User: What is the starting design, and how does it sit on its target?

The target, a putative pre-16S rRNA nuclease from Gammaproteobacteria: MNMTIGAGWRTLLGFDYGTRRVGVAAGQTVTSSASPLTVLNNPASVDFWQQLDKLVAEWRPDGFIVGMPLHADGSVGRIAQAAAAFAGELTARYGLQVISVDERLTSWEADQLARDLPAARRDAVAASLILMTYLEGRSA

The starting minibinder, 76 residues long: DEEEAELEAKMAFLEQELSDLQQQFREFRKARRSGKGGNSKVSSDKAIDFIEELFYLSKEYDKFALELRRFRAAAQ

Predicted structure:
């Protein structure tokens, strides 16, 4: 598994994966910044992938970041297994590398913030936090 | 030429602003972890303010980057 951004990557899409909804964010390596894009429903559906195709065409990402929703003890549960399968589907469909990140600390922070956010924004903001944290952590 | 330089200057300014704000947010997050639960609503409001400003600046940077790409393409 490639745990680092490749040379020349500029634009990334980040994902807060869930079985019903996936939060999507865009990020820029130059600024180590991220912003929420949208929430896409039902990642098992054809419509989800058609909508994601439009985002990928618009943003032309160089790679993807997927948060891994591990159990608190670090073990891999059903949802984390599904997130890993989703990452595999991204690679298969778009031919781009995917970096999976441990989102346990970021998920806790997202939960603290979500209490005050509209439900429609929560997943996209969580994706932004995952992506921003990864981008800030890579600069060394 | 002058338009390209103006766009580059705006992007450089936003890069610095984003860097400064990101550092402030990191320090805020560290301080928040050490706090007791007393003012959690106020702390959450401040975190949201940081995040909204970060999102605003990030979107402004993307806007100018797209404008610069279009300008350079048209200049050829």
């Amino acid at each position: 598994m490639n745990m680092t951004i490749g040379a020349g990557w500029r634009t990334l899409l980040g994902f807060d994966y869930g079985t019903r909804r996936v939060g999507v964010a865009a990020g820029q390596t130059v600024t180590s910044s991220a912003s929420p894009l949208t929430v896409l429903n039902n990642p098992a559906s054809v419509d989800f992938w058609q909508q994601l195709d439009k985002l990928v065409a618009e943003w032309r990402p160089d790679g993807f970041i997927v948060g891994m929703p591990l159990h608190a003890d670090g073990s891999v549960g059903r949802i984390a297994q599904a997130a890993a399968a989703f990452a595999g589907e991204l690679t298969a469909r778009y031919g781009l590398q995917v970096i999976s990140v441990d989102e346990r600390l970021t998920s806790w922070e997202a939960d603290q913030l979500a209490r005050d956010l509209p439900a429609a924004r929560r997943d996209a903001v969580a994706a932004s936090l995952i992506l921003m944290t990864y981008l800030e952590g890579r600069s060394a | 030429d002058e338009e390209e330089a103006e766009l580059e200057a705006k992007m450089a300014f936003l890069e610095q602003e984003l860097s400064d704000l990101q550092q402030q947010f990191r320090e805020f997050r560290k301080a928040r972890r050490s706090g007791k639960g007393g003012n959690s609503k106020v702390s959450s409001d401040k975190a949201i303010d940081f995040i909204e400003e970060l999102f605003y600046l990030s979107k402004e940077y993307d806007k100018f980057a797209l404008e610069l790409r279009r300008f350079r393409a048209a200049a050829q």

Advisor: Every structure and binding outcome here is a computational prediction, not a measurement. The binder lays two helices against the target. The first runs past target V30 to S33 and on to M132, E136 and E109. The second reaches from target D116 and L113 across S35 and P36 to W59. In each step, the substituted positions are the binder's and the residues they contact are the target's.

User: The first step changes F to I at position 25, F to V at 55, K to E at 59 and Y to K at 61. F25 rests on target M132, F55 on S35, P36, V125 and S128, K59 on S35, and Y61 on T31. What happens?

Advisor: Predicted affinity decreases, and no reliable pose emerges. Removing three aromatic rings may cost too much packing, though no substitution can be blamed individually.

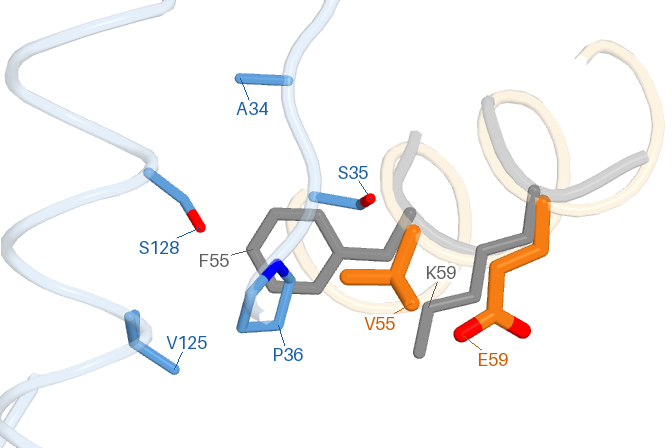
F to V at 55 and K to E at 59, overlaid on the earlier pose near target S35, P36 and V125, with old side chains gray, new ones orange and target residues blue. Here and below, any dashes link polar atoms that lie close in one sampled model; the text counts only contacts that most of the models share.

User: What about R to H at position 29 and S to L at 58? R29 forms a salt bridge with target E109, and S58 hydrogen-bonds to S33.

Advisor: The pair is predicted to be harmful. The binder's placement becomes uncertain, perhaps because two polar links go at once.

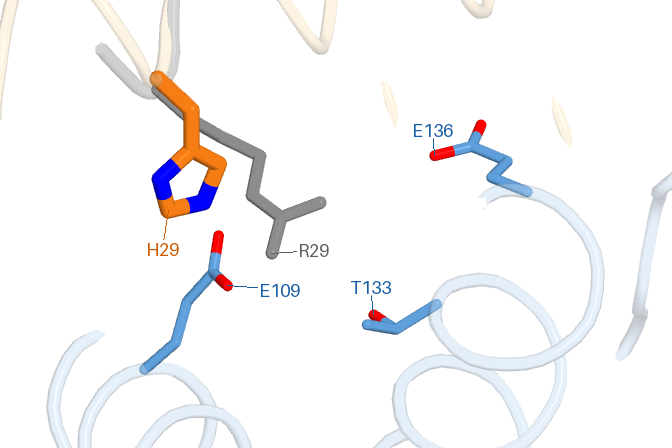
R to H at 29, overlaid on the earlier pose near target E109 and E136.

User: Next come S to L at position 44, which grazes target Q112 and L113, and F to V at 55, over the P36 patch.

Advisor: This is a poorer predicted binder, again without a convincing pose. Valine may be too small for that patch, but it never appears as the sole change.

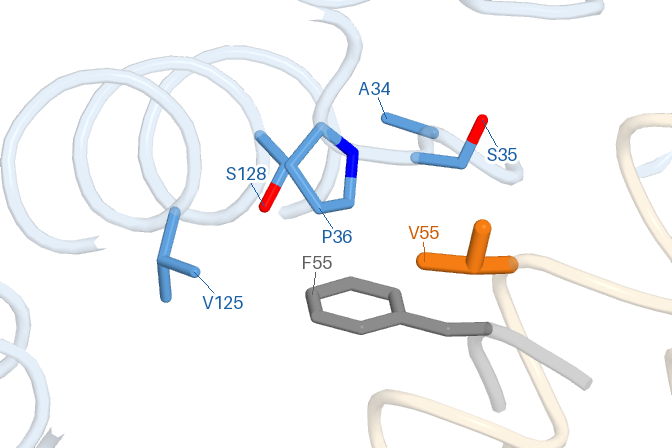
F to V at 55, near target S35, P36 and V125.

User: And E to Y at position 15 with R to Y at 29? E15 lies against target V30 and T31, and R29 pairs with E109.

Advisor: They are expected to reduce affinity. With no trustworthy pose, I can only suggest that the bulky rings fit badly or that the charges matter.

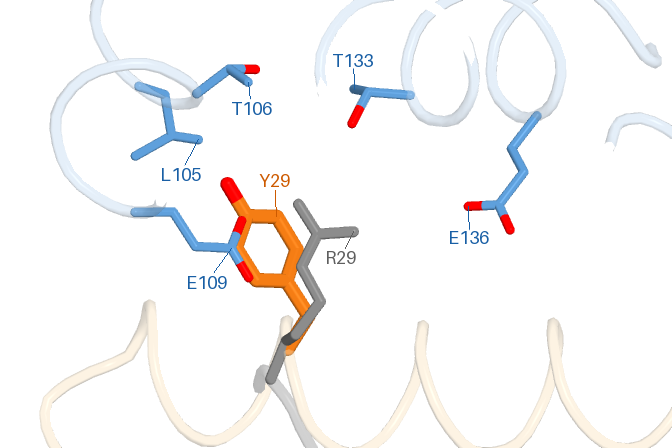
R to Y at 29, overlaid on the earlier pose near target E109 and E136.

User: Now take L to T at position 18, R to V at 32, E to V at 52 and L to F at 54. L18 touches target T31 and S33, and E52 pairs with R121. R32 only brushes Q112 and L113, as L54 does M132.

Advisor: Predicted affinity falls, and the docking is unresolved. Giving up a salt bridge and some nonpolar surface could contribute. The starting design remains the incumbent, the best so far.

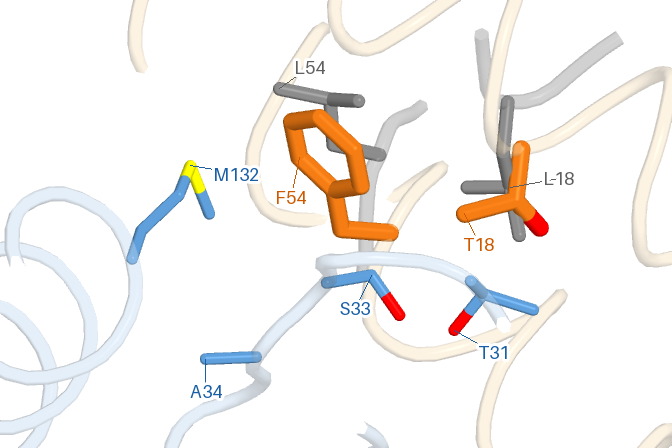
L to F at 54 and L to T at 18, near target T31, S33 and M132.

User: What of I to L at position 51, F to I at 55, D to N at 62 and R to Q at 69? I51 meets target L113, F55 covers the P36 patch, D62 hydrogen-bonds to Q28 and touches W59, and R69 has no stable partner.

Advisor: The set is predicted to be helpful and becomes the incumbent. L51 packs against target P36 and V125, and I55 against P36, so two aliphatic side chains seem able to replace the ring. N62 keeps W59 and hydrogen-bonds to the backbone of target E58, while Q69 bonds to R60. The credit cannot be divided.

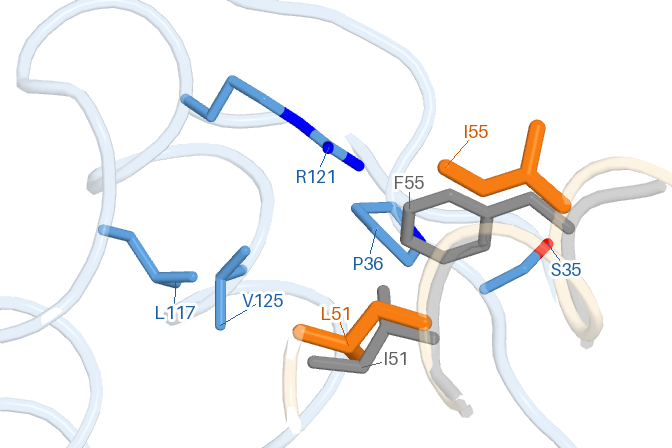
F to I at 55 and I to L at 51, with the old binder overlaid on the new pose near target P36 and V125.

User: Then S to R at position 44 and A to L at 65? S44 now hydrogen-bonds to target D116, and A65 hardly reaches R10.

Advisor: Predicted affinity increases, so both carry forward. R44 lies against target D116, L65 packs against R10, and binder E15 gains a salt bridge to R10. Leucine plausibly covers the nonpolar stem of that arginine.

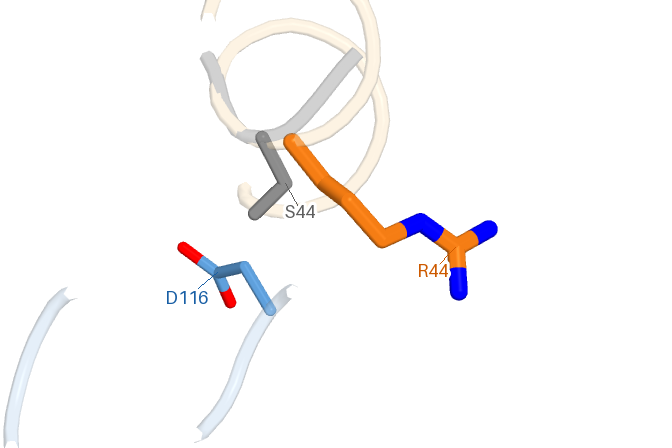
S to R at 44, beside target D116.

User: What does F to K at position 25 do alone, where the ring rests on target M132?

Advisor: It is expected to reduce affinity sharply, and no dependable pose remains. Methionine offers a nonpolar surface, which probably suits a ring far better than a charged side chain.

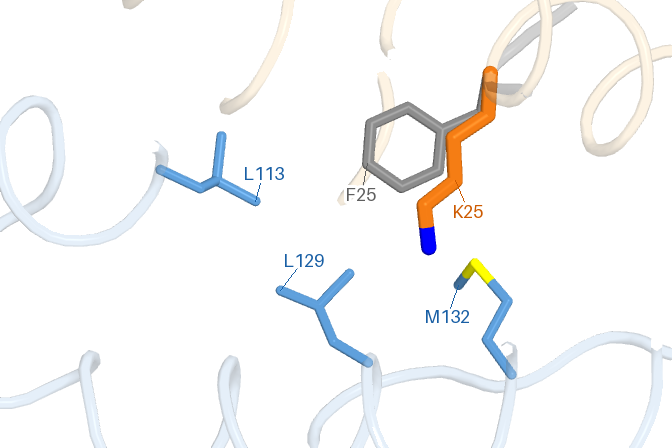
F to K at 25, overlaid on the earlier pose near target L113, L129 and M132.

User: Consider Q to H at position 22, R to F at 29, L to F at 65 and L to H at 66. Q22 touches target S33 and M132 and bonds to E136. R29 pairs with E109 and E136 and touches L129. L65 sits on R10, and L66 on R60.

Advisor: That is a much poorer predicted binder. H22 keeps its packing, F29 lies against target E109, Q112 and L113, F65 stays on R10, and H66 adds a bond to the W59 backbone. The lost polar links to the target's glutamates may outweigh these contacts.

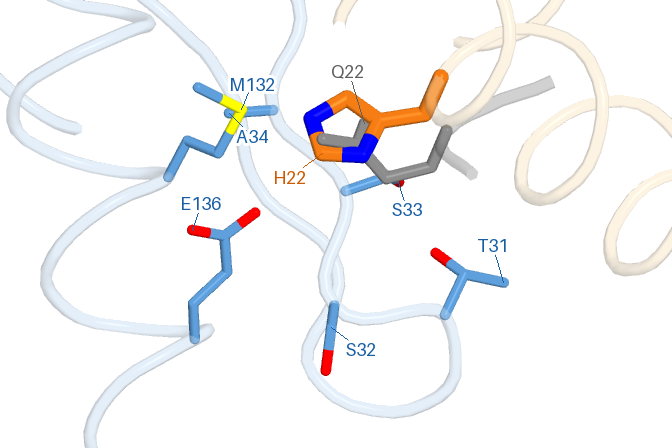
Q to H at 22, near target S33, M132 and E136.

User: How about A to L at position 47? The alanine scarcely contacts target L113.

Advisor: It is expected to enhance affinity and joins the incumbent. L47 reaches target L113 and L117, likely covering a hydrophobic patch that alanine leaves open.

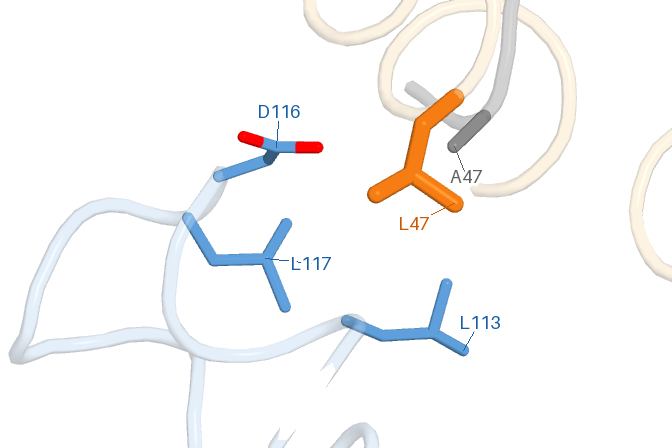
A to L at 47, near target L113, D116 and L117.

User: And S to A at position 58 with L to F at 65? S58 currently hydrogen-bonds to target S35, and L65 rests on R10.

Advisor: Predicted affinity decreases. A58 only skims target S35 and W59, while F65 still packs against R10. Losing the hydroxyl with no bulk in return is one possible cause.

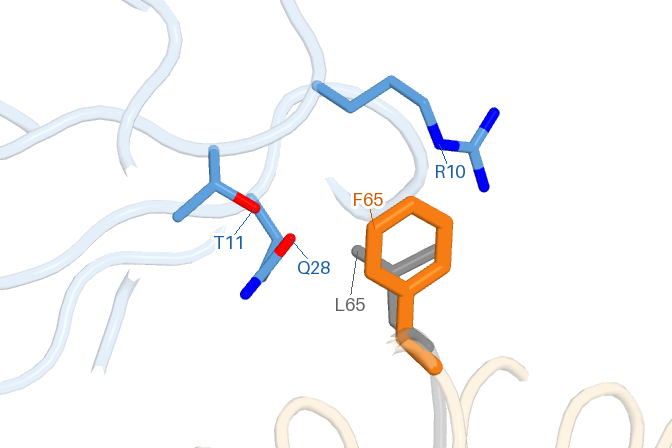
L to F at 65, near target R10, T11 and Q28.

User: What about A to D at position 73, which has no lasting target contact?

Advisor: It is predicted to be harmless, but brings no gain and is not kept. D73 also stays clear of the target, which likely explains the indifference.

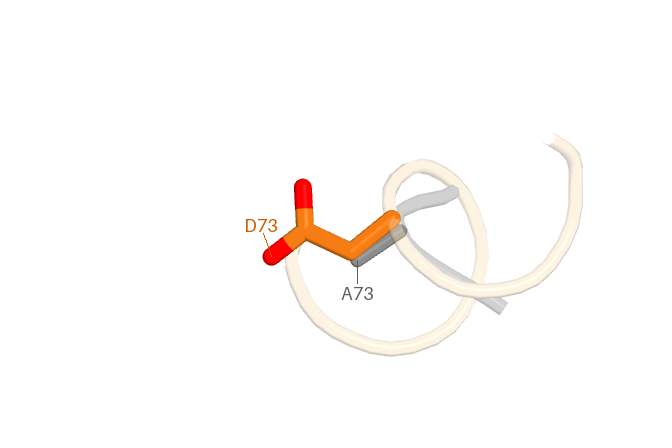
A to D at 73, with no target residue close enough to draw.

User: Next is L to F at position 18, against target T31.

Advisor: This one is predicted to be harmful. F18 touches target T31 and S33, but binder S58 loses its bond to target S35. The ring may nudge the helices out of their fit.

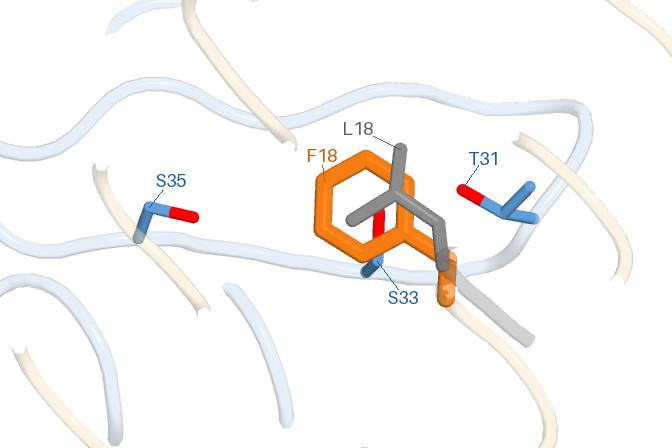
L to F at 18, near target T31, S33 and S35.

User: Suppose we change F to N at position 25, R to K at 32, I to Q at 48 and E to M at 52. F25 covers target M132, R32 touches L113 and pairs with D116, I48 grazes R121, and E52 pairs with R121.

Advisor: Predicted affinity drops steeply. N25 has no steady partner, and K32 keeps only the salt bridge. Q48 merely brushes target P118, as M52 does R121. Losing F25 is a likely contributor, given the lysine result.

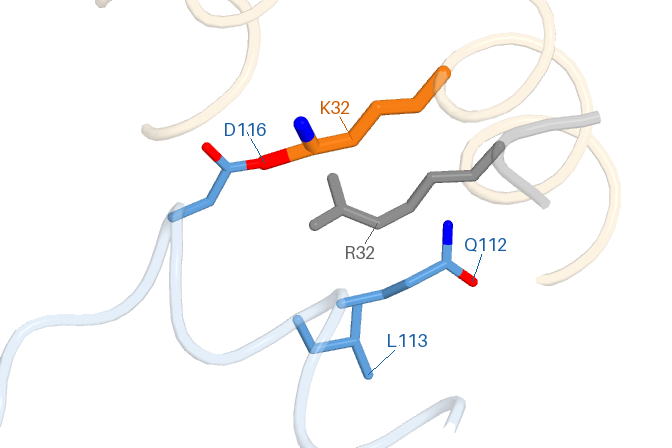
R to K at 32, near target Q112, L113 and D116.

User: What if L to F at position 18, on target T31, comes with L to I at 65, on R10?

Advisor: The result is a far poorer predicted binder. F18 touches target S33, and I65 leaves R10, only skimming T11 and Q28. Binder S58 and Y61 lose their bonds to target S35 and R10. Since F18 alone costs less, isoleucine's branched shape probably adds to the damage.

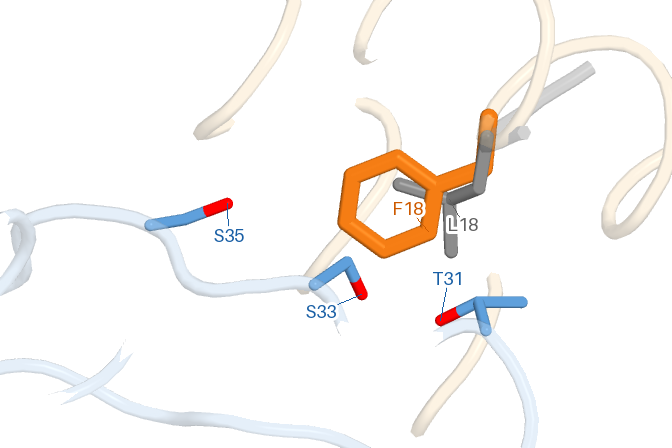
L to F at 18, beside target T31, S33 and S35.

User: Now Q to N at position 22 and S to H at 58? Q22 touches target S33 and M132, and S58 bonds to S35.

Advisor: Predicted affinity increases, making this the incumbent. N22 touches target S33 and bonds to the S32 backbone. H58 nestles among Q28, S33, A34, S35 and W59, hydrogen-bonding to both serines. Histidine seems to offer both bulk and polarity, though its share is not isolated.

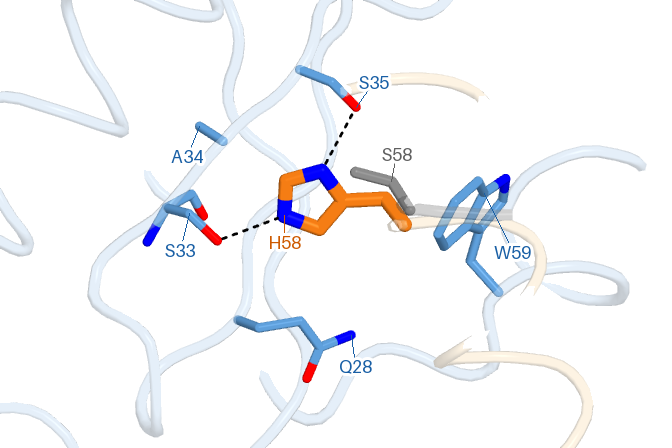
S to H at 58, among target Q28, S33, A34, S35 and W59.

User: What about E to D at position 15, S to D at 19, R to N at 29 and R to Y at 44? E15 pairs with target R10 and touches V30 and T31, S19 grazes T31, R29 pairs with E109, and R44 lies on D116.

Advisor: They are predicted to be very harmful, leaving no credible pose. Removing two arginines from beside acidic target residues may be part of the reason.

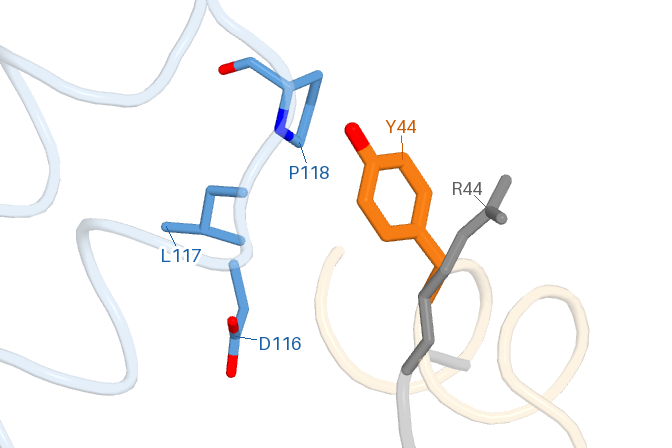
R to Y at 44, near target D116, L117 and P118.

User: Take M to L at position 11, N to Q at 22, L to A at 47 and H to A at 58. M11 brushes target R10, N22 bonds to the S32 backbone, L47 covers L113 and L117, and H58 fills the site beside W59.

Advisor: This is expected to reduce affinity. L11 has no stable contact, Q22 returns to target S33 and M132, and both alanines make only glancing contact. The vacated space probably explains the loss.

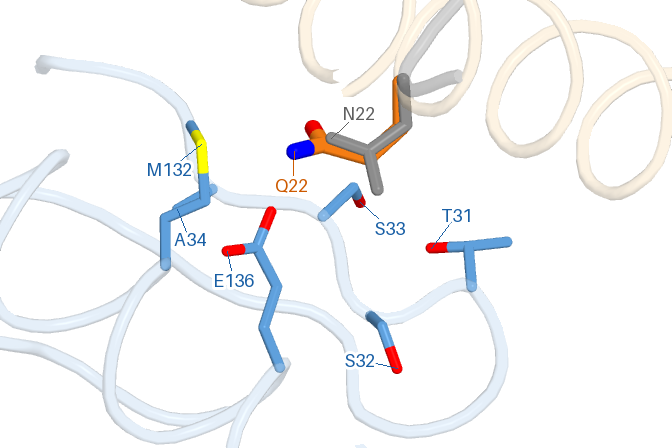
N to Q at 22, near target S32, S33 and M132.

User: And N to Q at position 22, R to L at 29, H to L at 58 and K to G at 59? N22 bonds to the target's S32 backbone, R29 pairs with E109, and H58 and K59 both touch W59.

Advisor: Predicted affinity is about unchanged, so the incumbent stays. Q22 bonds to the target's A34 backbone, L29 finds L113, L58 packs against A26, A34, S35 and W59, and G59 hardly touches W59. Nonpolar packing apparently can offset lost polar links here, although L58 accompanies a loss in the second step.

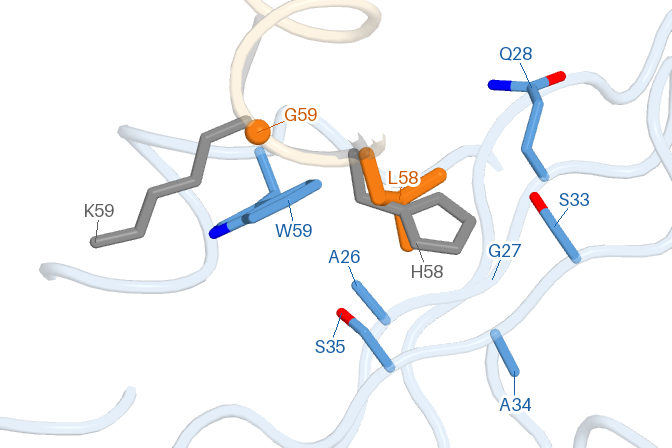
H to L at 58 and K to G at 59, near target A26, A34, S35 and W59.

User: Which design is best overall?

Advisor: The best carries N22, R44, L47, L51, I55, H58, N62, L65 and Q69. It is a far better predicted binder than the start, with a confidently modelled interface.

Its sequence is: DEEEAELEAKMAFLEQELSDLNQQFREFRKARRSGKGGNSKVSRDKLIDFLEELIYLHKEYNKFLLELQRFRAAAQ

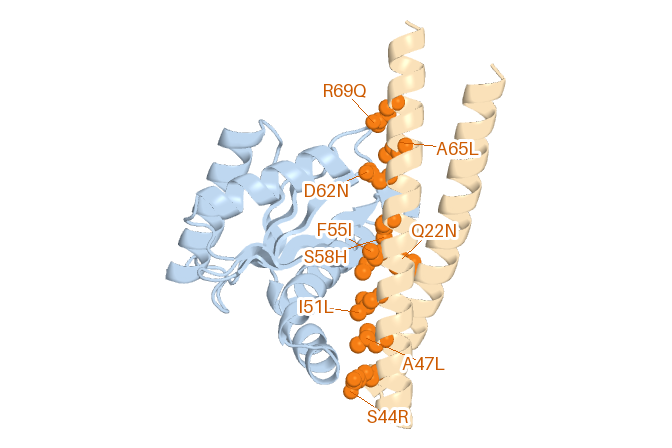
The final complex, with the target pale blue, the binder pale orange and side chains that differ from the start as orange spheres.

User: So what does this target want from a binder?

Advisor: The predictions favor nonpolar packing framed by complementary charges. The clearest evidence supports binder F25 on target M132, L47 on L113 and L117, and leucine over phenylalanine at 18, against T31. Grouped substitutions support aliphatic residues at 51 and 55 over target P36, leucine at 65 on R10, and a substantial side chain at 58, such as a histidine that also bonds to S33 and S35. Binder N22 and N62 hydrogen-bond to the target backbone.

Around these, binder E15 and E52 pair with target R10 and R121, while binder arginines 26, 29, 32 and 33 meet target E136, E109 and D116, though R29 is replaceable in one combination. The predictions argue against lysine at 25 and phenylalanine at 18 and, less directly, against other polar residues at 25, valine at 55, alanine at 58 and isoleucine at 65.